Mutating a minibinder against HypA

The target was the bacterial hydrogenase maturation factor HypA.

Target sequence: MHELSVTQGLVDMLVEEAEKRKVKKVTKVTVVIGELTGIESESVKFYFDILTENTVAEGAELVFKIVRAQFKCTQCGNVFERSNFTFKCPVCGGQGVLIDKRGKEFYIESIEVE

Starting binder sequence: QGSLRVEVDLEYEARDGRVLRLELDAEFPRITDRDRRRAERSVEGFRRAARRSDDADEVLAMFELLKEYIERVKRRNGQ

Predicted complex (target, then binder):
């Protein structure tokens, strides 16, 4: 249900902008998803295809860019990406903390139109 | 213009042990190429999304949306 509501919001913004610009057809949409959002791209794709029925974005190709979170070890300073469900530093085992809120993105980066 | 048969027969097991049986069988004796491609895309999209999900209530919601969509396509093609 979370993916449905966020995808509906994304579709509403896309269709509104496309209609405002008098776009005939949206052919491709590139969506950025941060890994920390918990948003599954396959669910977004499924909802998008249904929610765009009878809109200018119907049938558009979806391309996803996944943004990895980065962590810094509080013990040794190593910067790493989470390889698992742990925040432990792969070098020293110390606790990692998130850098700059990277990985929490969900937005449309670009569209292609006719 | 051609024909299409949509068949979903999926047993989904959630991480909480709940098991769902999801069945859809729809036949379109006559369907436009556009609607055929979109129906096929939506069915495949459902299968891919369900495979990734560990939430039975979400899978059920997706399946209901898929069924409603397939009914609209059916109606649109004179079914």
């Amino acid at each position: 249900m979370h993916e449905l509501s966020v995808t509906q919001g994304l579709v509403d913004m896309l269709v509104e902008e496309a209609e405002k610009r008098k776009v005939k057809k949206v052919t491709k949409v590139t969506v950025v998803i941060g890994e920390l959002t918990g948003i599954e791209s396959e669910s977004v794709k499924f909802y998008f295809d249904i929610l765009t029925e009878n809109t200018v974005a119907e049938g558009a190709e979806l391309v996803f860019k996944i943004v990895r979170a980065q962590f810094k070890c509080t013990q040794c300073g190593n910067v790493f990406e989470r390889s698992n469900f742990t925040f432990k530093c792969p070098v020293c085992g110390g606790q990692g903390v998130l850098i700059d809120k990277r990985g929490k993105e969900f937005y449309i980066e670009s569209i292609e139109v006719e | 213009q051609g024909s299409l048969r949509v068949e979903v027969d999926l047993e989904y097991e959630a991480r909480d042990g709940r098991v769902l049986r999801l069945e859809l069988d729809a036949e379109f004796p006559r369907i436009t190429d556009r609607d055929r491609r979109r129906a096929e895309r939506s069915v495949e999209g459902f299968r891919r999304a369900a495979r990734r999900s560990d939430d039975a209530d979400e899978v059920l919601a997706m399946f209901e949306l898929l069924k409603e969509y397939i009914e609209r396509v059916k109606r649109r093609n004179g079914q």

All structures and outcomes here were computed from models of the binding interface, and none was measured.

Trial 1 changed serine 42 to alanine in the binder's first helix. Against the target, the alanine form was predicted to perform better than the starting design, and it became the incumbent. Both side chains only grazed target Phe46, but binder Tyr69 gained packing against target Ile50. Removing a hydroxyl may have suited this hydrophobic neighborhood, though the contacts at position 42 did not themselves explain the gain.

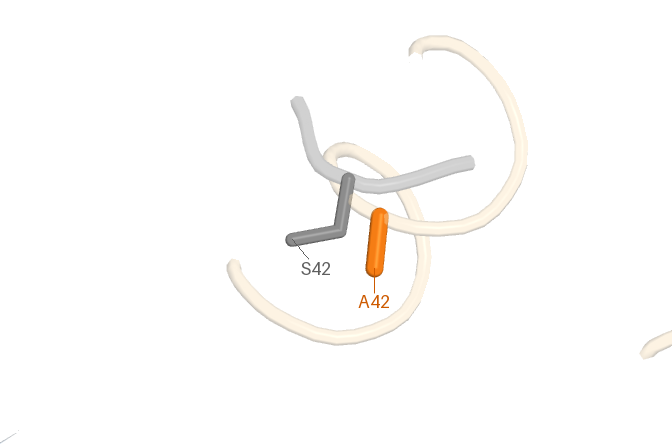
Serine 42 to alanine, with the old side chain in gray and the new in orange; target residues, blue in these close-ups, are too distant to be drawn here. Only one of the repeated predictions is pictured each time, with dashes for its possible hydrogen bonds; the text goes by what most predictions agree on, which may be fewer bonds.

Trial 2 changed arginine 38 to tyrosine in the first helix. Checked in silico, this looked like a large downgrade, and the incumbent stayed. Arg38 had packed and formed salt bridges with target Glu53 and Glu58, and had hydrogen-bonded to the backbone of target Asp49. The tyrosine form could not be placed reliably on the target. A broad, rigid ring may have fitted poorly among these acidic residues, but there were no dependable contacts to confirm it.

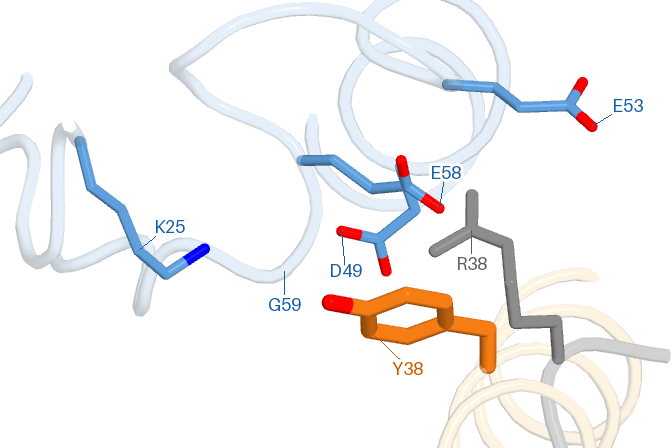
Arginine 38 to tyrosine, with target Asp49, Glu53 and Glu58.

Trial 3 changed glutamate 58 to leucine in the binder's second helix. In terms of predicted binding, this made the binder superior to the incumbent, and it was carried forward. The glutamate had packed and hydrogen-bonded with target Glu3 and Tyr47, but had also held its negative charge close to that of Glu3. Leucine packed against target Glu3, Glu40 and Ser43. Meanwhile, target Glu40 lost its salt bridge and packing with binder Arg52 and gained a hydrogen bond from binder Ser53. Relief of charge repulsion probably outweighed the polar contacts given up.

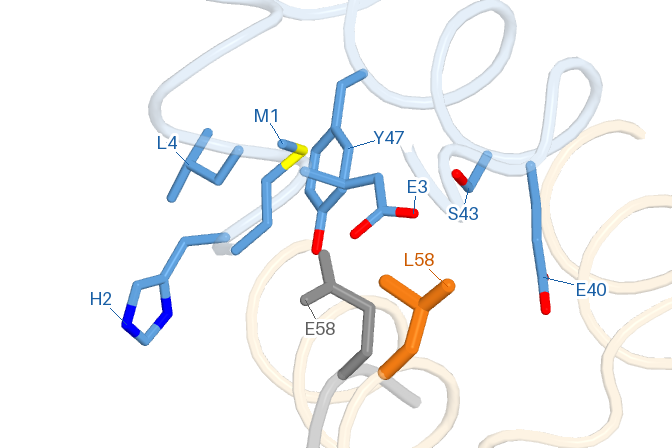
Glutamate 58 to leucine, with target Glu3, Glu40, Ser43 and Tyr47.

Trial 4 changed arginine 41 to tyrosine in the first helix. The tyrosine form was predicted to perform far worse against the target than the incumbent and was dropped. Arg41 had made a salt bridge with target Asp49 while lying near the like charge of target Lys45. With tyrosine, modelling gave no trustworthy binding arrangement. The ring may have been hard to accommodate against this charged stretch of target helix.

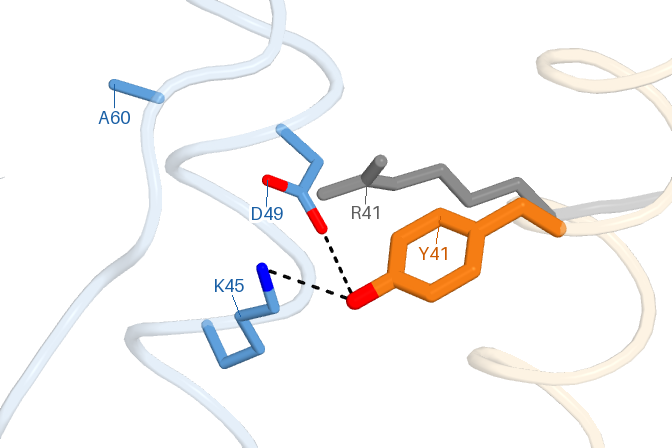
Arginine 41 to tyrosine, with target Lys45, Asp49 and Ala60.

Trial 5 changed leucine 58 to tyrosine in the second helix. In silico, the mutation looked like a severe downgrade, so leucine remained. Leucine had rested against target Glu3, Glu40 and Ser43, whereas the tyrosine form found no convincing placement. Both residues were uncharged, which suggested that the site lacked room for the larger aromatic side chain.

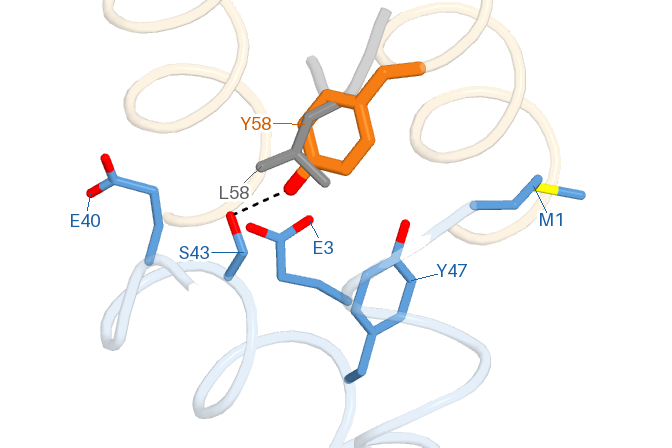
Leucine 58 to tyrosine, with target Glu3, Glu40, Ser43 and Tyr47.

Trial 6 changed arginine 38 to lysine in the first helix. For binding the target, this was expected to leave the binder on par with the incumbent, which was retained. Lysine kept the salt bridges with target Glu53 and Glu58 and the packing on Glu53. It lost the packing on Glu58 and the hydrogen bond to the Asp49 backbone, and binder Arg34 lost a hydrogen bond to target Asn54. Those details apparently mattered little, and another flexible, positive side chain was readily accepted.

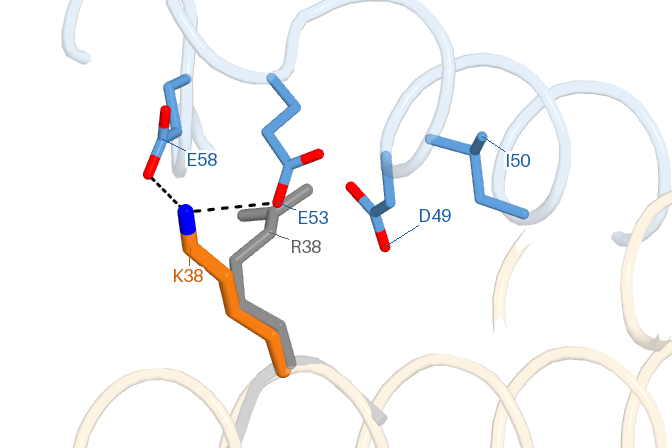
Arginine 38 to lysine, with target Asp49, Glu53 and Glu58.

Trial 7 changed leucine 58 to valine in the second helix. Against the target, the valine form was computed to perform about as well as the incumbent, and leucine stayed. The shorter valine gave up the packing on target Glu3, Glu40 and Ser43 and merely brushed target Met1. Binder Arg52 recovered its salt bridge and packing with target Glu40, while binder Ser53 lost its hydrogen bond there. Taken together, the variants suggested that avoiding negative charge and excess bulk at position 58 mattered more than leucine's particular contacts.

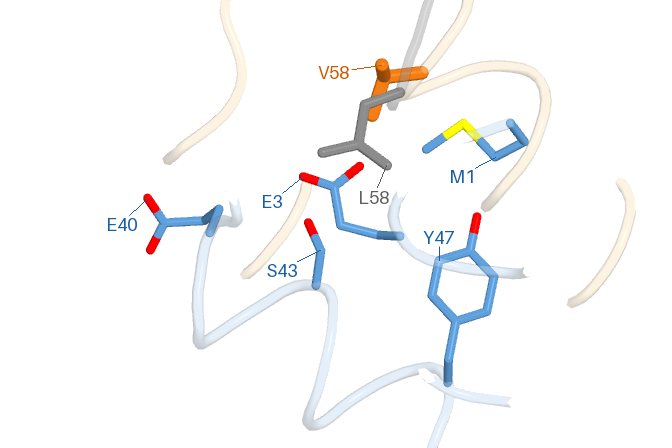
Leucine 58 to valine, with target Met1, Glu3, Glu40 and Ser43.

Trial 8 changed leucine 65 to phenylalanine in the second helix. Checked computationally, this looked like an upgrade, and the phenylalanine form became the incumbent. Leucine had packed on target Tyr47 and Ile50; phenylalanine kept both and also reached target Leu4 and Phe46. Binder Ala42 gained packing on target Ile50, as did binder Arg41 on target Asp49. Binder Arg34 lost its hydrogen bond to target Asn54, and binder Asp35 no longer sat near the like charge of target Glu53. The larger ring probably covered the target's hydrophobic patch more completely.

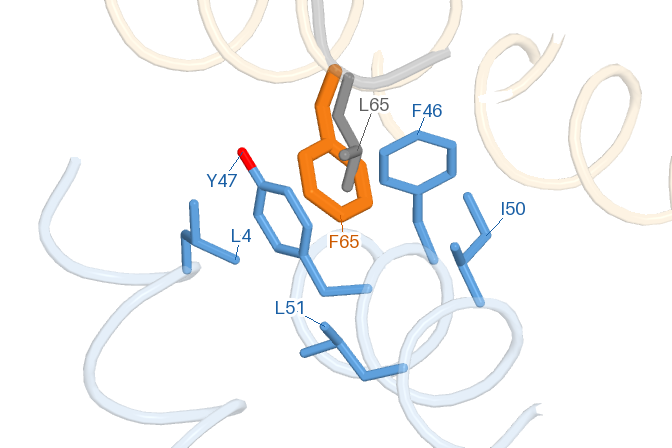
Leucine 65 to phenylalanine, with target Leu4, Phe46, Tyr47, Ile50 and Leu51.

Trial 9 changed alanine 14 to glycine in the binder's first strand. In terms of modelled binding, the result was level with the incumbent, and it was not kept. Neither residue made a lasting contact with the target. A backbone hydrogen bond between binder Asp54 and target Glu40 disappeared, with no evident cost. A neutral result was reasonable for a position away from the interface.

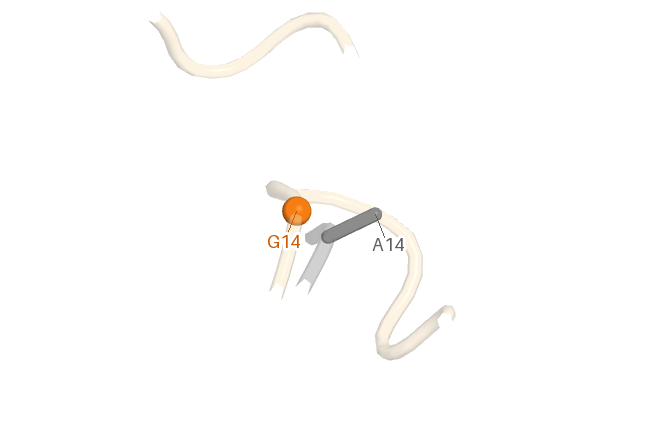
Alanine 14 to glycine, with no target residue near enough to be drawn.

Trial 10 changed alanine 42 to leucine in the first helix. The leucine form was predicted to perform worse against the target than the incumbent, so alanine stayed. Alanine had packed on target Ile50, and leucine touched Asp49 as well. However, binder Arg41 lost its packing on target Asp49, binder Arg38 exchanged a hydrogen bond to target Asn54 for one to the Asp49 backbone, and binder Asp35 came near the like charge of target Glu53. A new salt bridge from binder Arg48 to target Glu42 did not compensate. The extra bulk may have shifted the helix out of a closer fit.

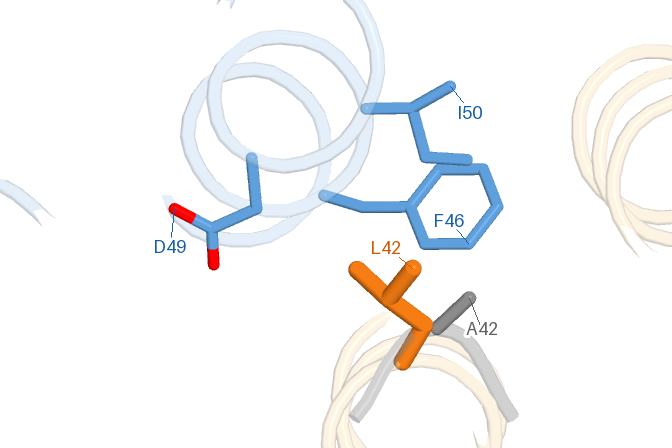
Alanine 42 to leucine, with target Phe46, Asp49 and Ile50.

Trial 11 changed arginine 76 to lysine in the second helix. Checked in silico, it looked like a wash, and the incumbent stood. Arg76 had formed a salt bridge with target Glu53, while lysine made no persistent target contact. That bridge probably contributed little, as is common for charge pairs exposed to water at the edge of an interface.

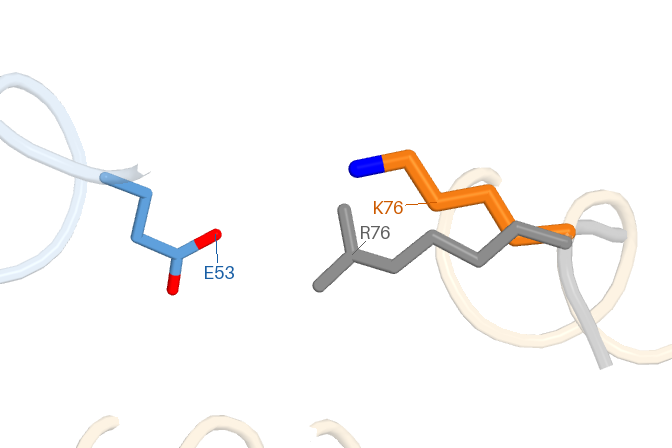
Arginine 76 to lysine, with target Glu53.

Trial 12 changed arginine 48 to isoleucine in the first helix. In predicted binding, this put the binder on par with the incumbent, and arginine was retained. Both side chains packed against target Glu42. Arg48 had no salt bridge to lose in the incumbent, so a nonpolar side chain could apparently supply the same contact.

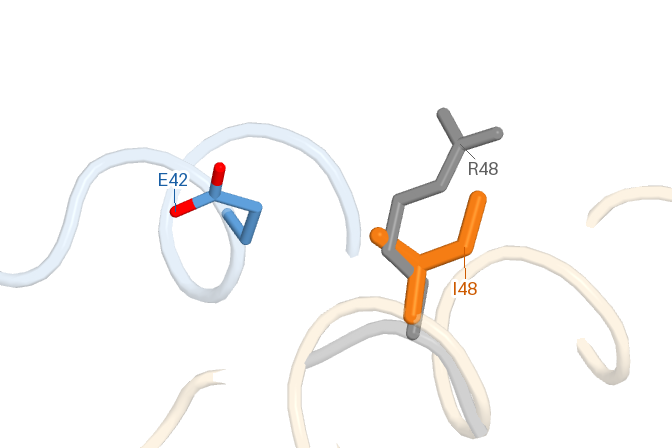
Arginine 48 to isoleucine, with target Glu42.

Trial 13 changed aspartate 54 to asparagine in the loop between the binder's helices. Against the target, the asparagine form was expected to match the incumbent, and it was not carried forward. The backbone hydrogen bond with target Glu40 survived, as a main-chain interaction often will. Removing the charge brought no clear benefit, perhaps because the aspartate side chain had not been crowding a target carboxylate.

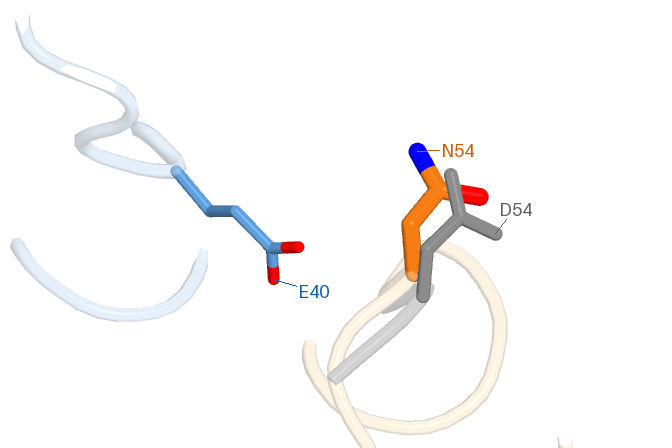
Aspartate 54 to asparagine, with target Glu40.

Trial 14 changed arginine 41 to threonine in the first helix. The in silico check showed little difference, leaving the incumbent in place. Threonine kept the packing on target Asp49 but lost both the salt bridge to it and the unfavorable closeness to target Lys45. Those electrostatic changes may have cancelled. This also suggested that tyrosine had fared badly here because of its size or shape, since the charge was dispensable.

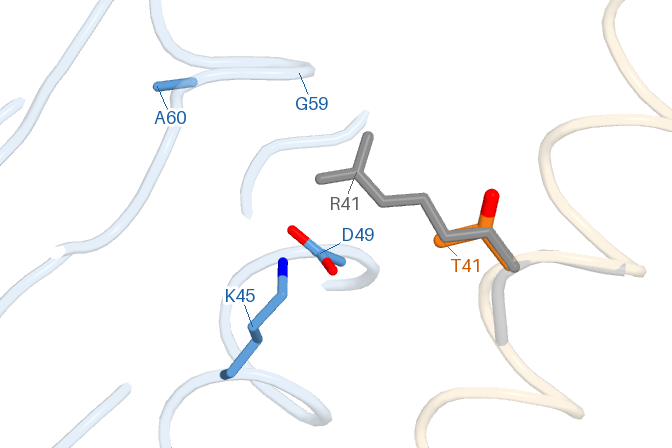
Arginine 41 to threonine, with target Lys45 and Asp49.

Trial 15 changed alanine 49 to glutamate in the first helix. In terms of predicted binding, this made the binder far inferior to the incumbent, and it was discarded. Ala49 had packed directly against target Glu42, and the glutamate form yielded no reliable complex. A longer, negative side chain would plausibly both crowd and repel that residue, though this trial could not separate the two effects.

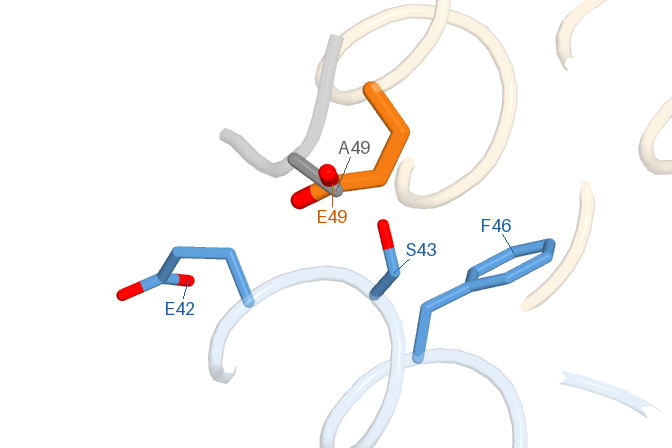
Alanine 49 to glutamate, with target Glu42, Ser43 and Phe46.

Trial 16 changed arginine 38 to alanine in the first helix. Against the target, the alanine form was predicted to perform on a par with the incumbent, which stayed. Alanine only skimmed target Glu53, giving up the salt bridges to Glu53 and Glu58 and the hydrogen bond to target Asn54. Binder Arg41 also lost its contacts with target Asp49 and Lys45. Binder Arg48 gained a salt bridge to target Glu42 but approached the like charge of Lys45, and binder Asp35 neared target Glu53. The charged contacts seemed largely expendable or interchangeable, which again pointed to the ring as the trouble with tyrosine at position 38.

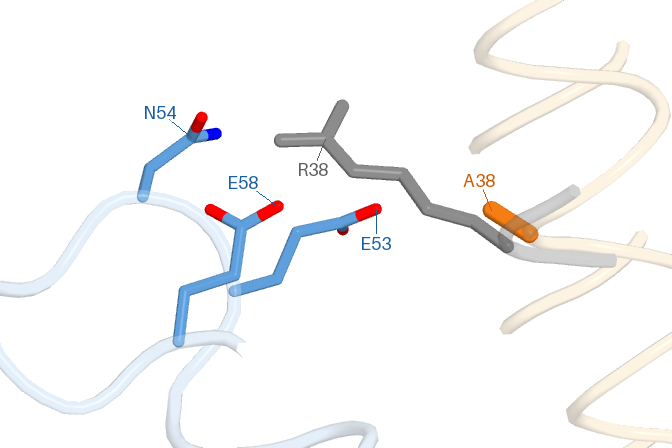
Arginine 38 to alanine, with target Glu53, Asn54 and Glu58.

The best design overall was the incumbent from trial 8, carrying serine 42 to alanine, glutamate 58 to leucine and leucine 65 to phenylalanine. It was predicted to bind far better than the starting design, and its interface was modelled with confidence.

Final binder sequence: QGSLRVEVDLEYEARDGRVLRLELDAEFPRITDRDRRRAERAVEGFRRAARRSDDADLVLAMFEFLKEYIERVKRRNGQ

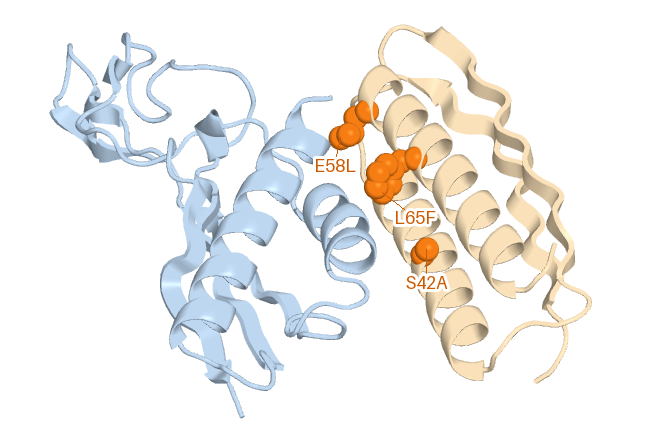
The whole final complex, with the target in pale blue, the binder in pale orange and the side chains that differ from the start as orange spheres.

The predictions favored a binder that covered the hydrophobic patch formed by target Leu4, Phe46, Tyr47 and Ile50. Phenylalanine at binder position 65 spanned this patch, supported by binder Phe46, Met62, Leu66 and Tyr69, which were not themselves mutated. Around it, the models preferred a small nonpolar residue at binder position 42, beside target Ile50, and a modest aliphatic one, leucine or valine, at position 58 near target Glu3 and Glu40.

Binder Arg34, Arg38, Arg41, Arg52 and Arg76 paired with the target's acidic rim, but the salt bridges tested at positions 38, 41 and 76 could be given up without a clear predicted cost. Poor fit and like charges appeared to matter more. The predictions favored avoiding tyrosine at binder positions 38, 41 and 58, bulk at 42, and glutamate at 49 or 58, where it would face target Glu42 or Glu3.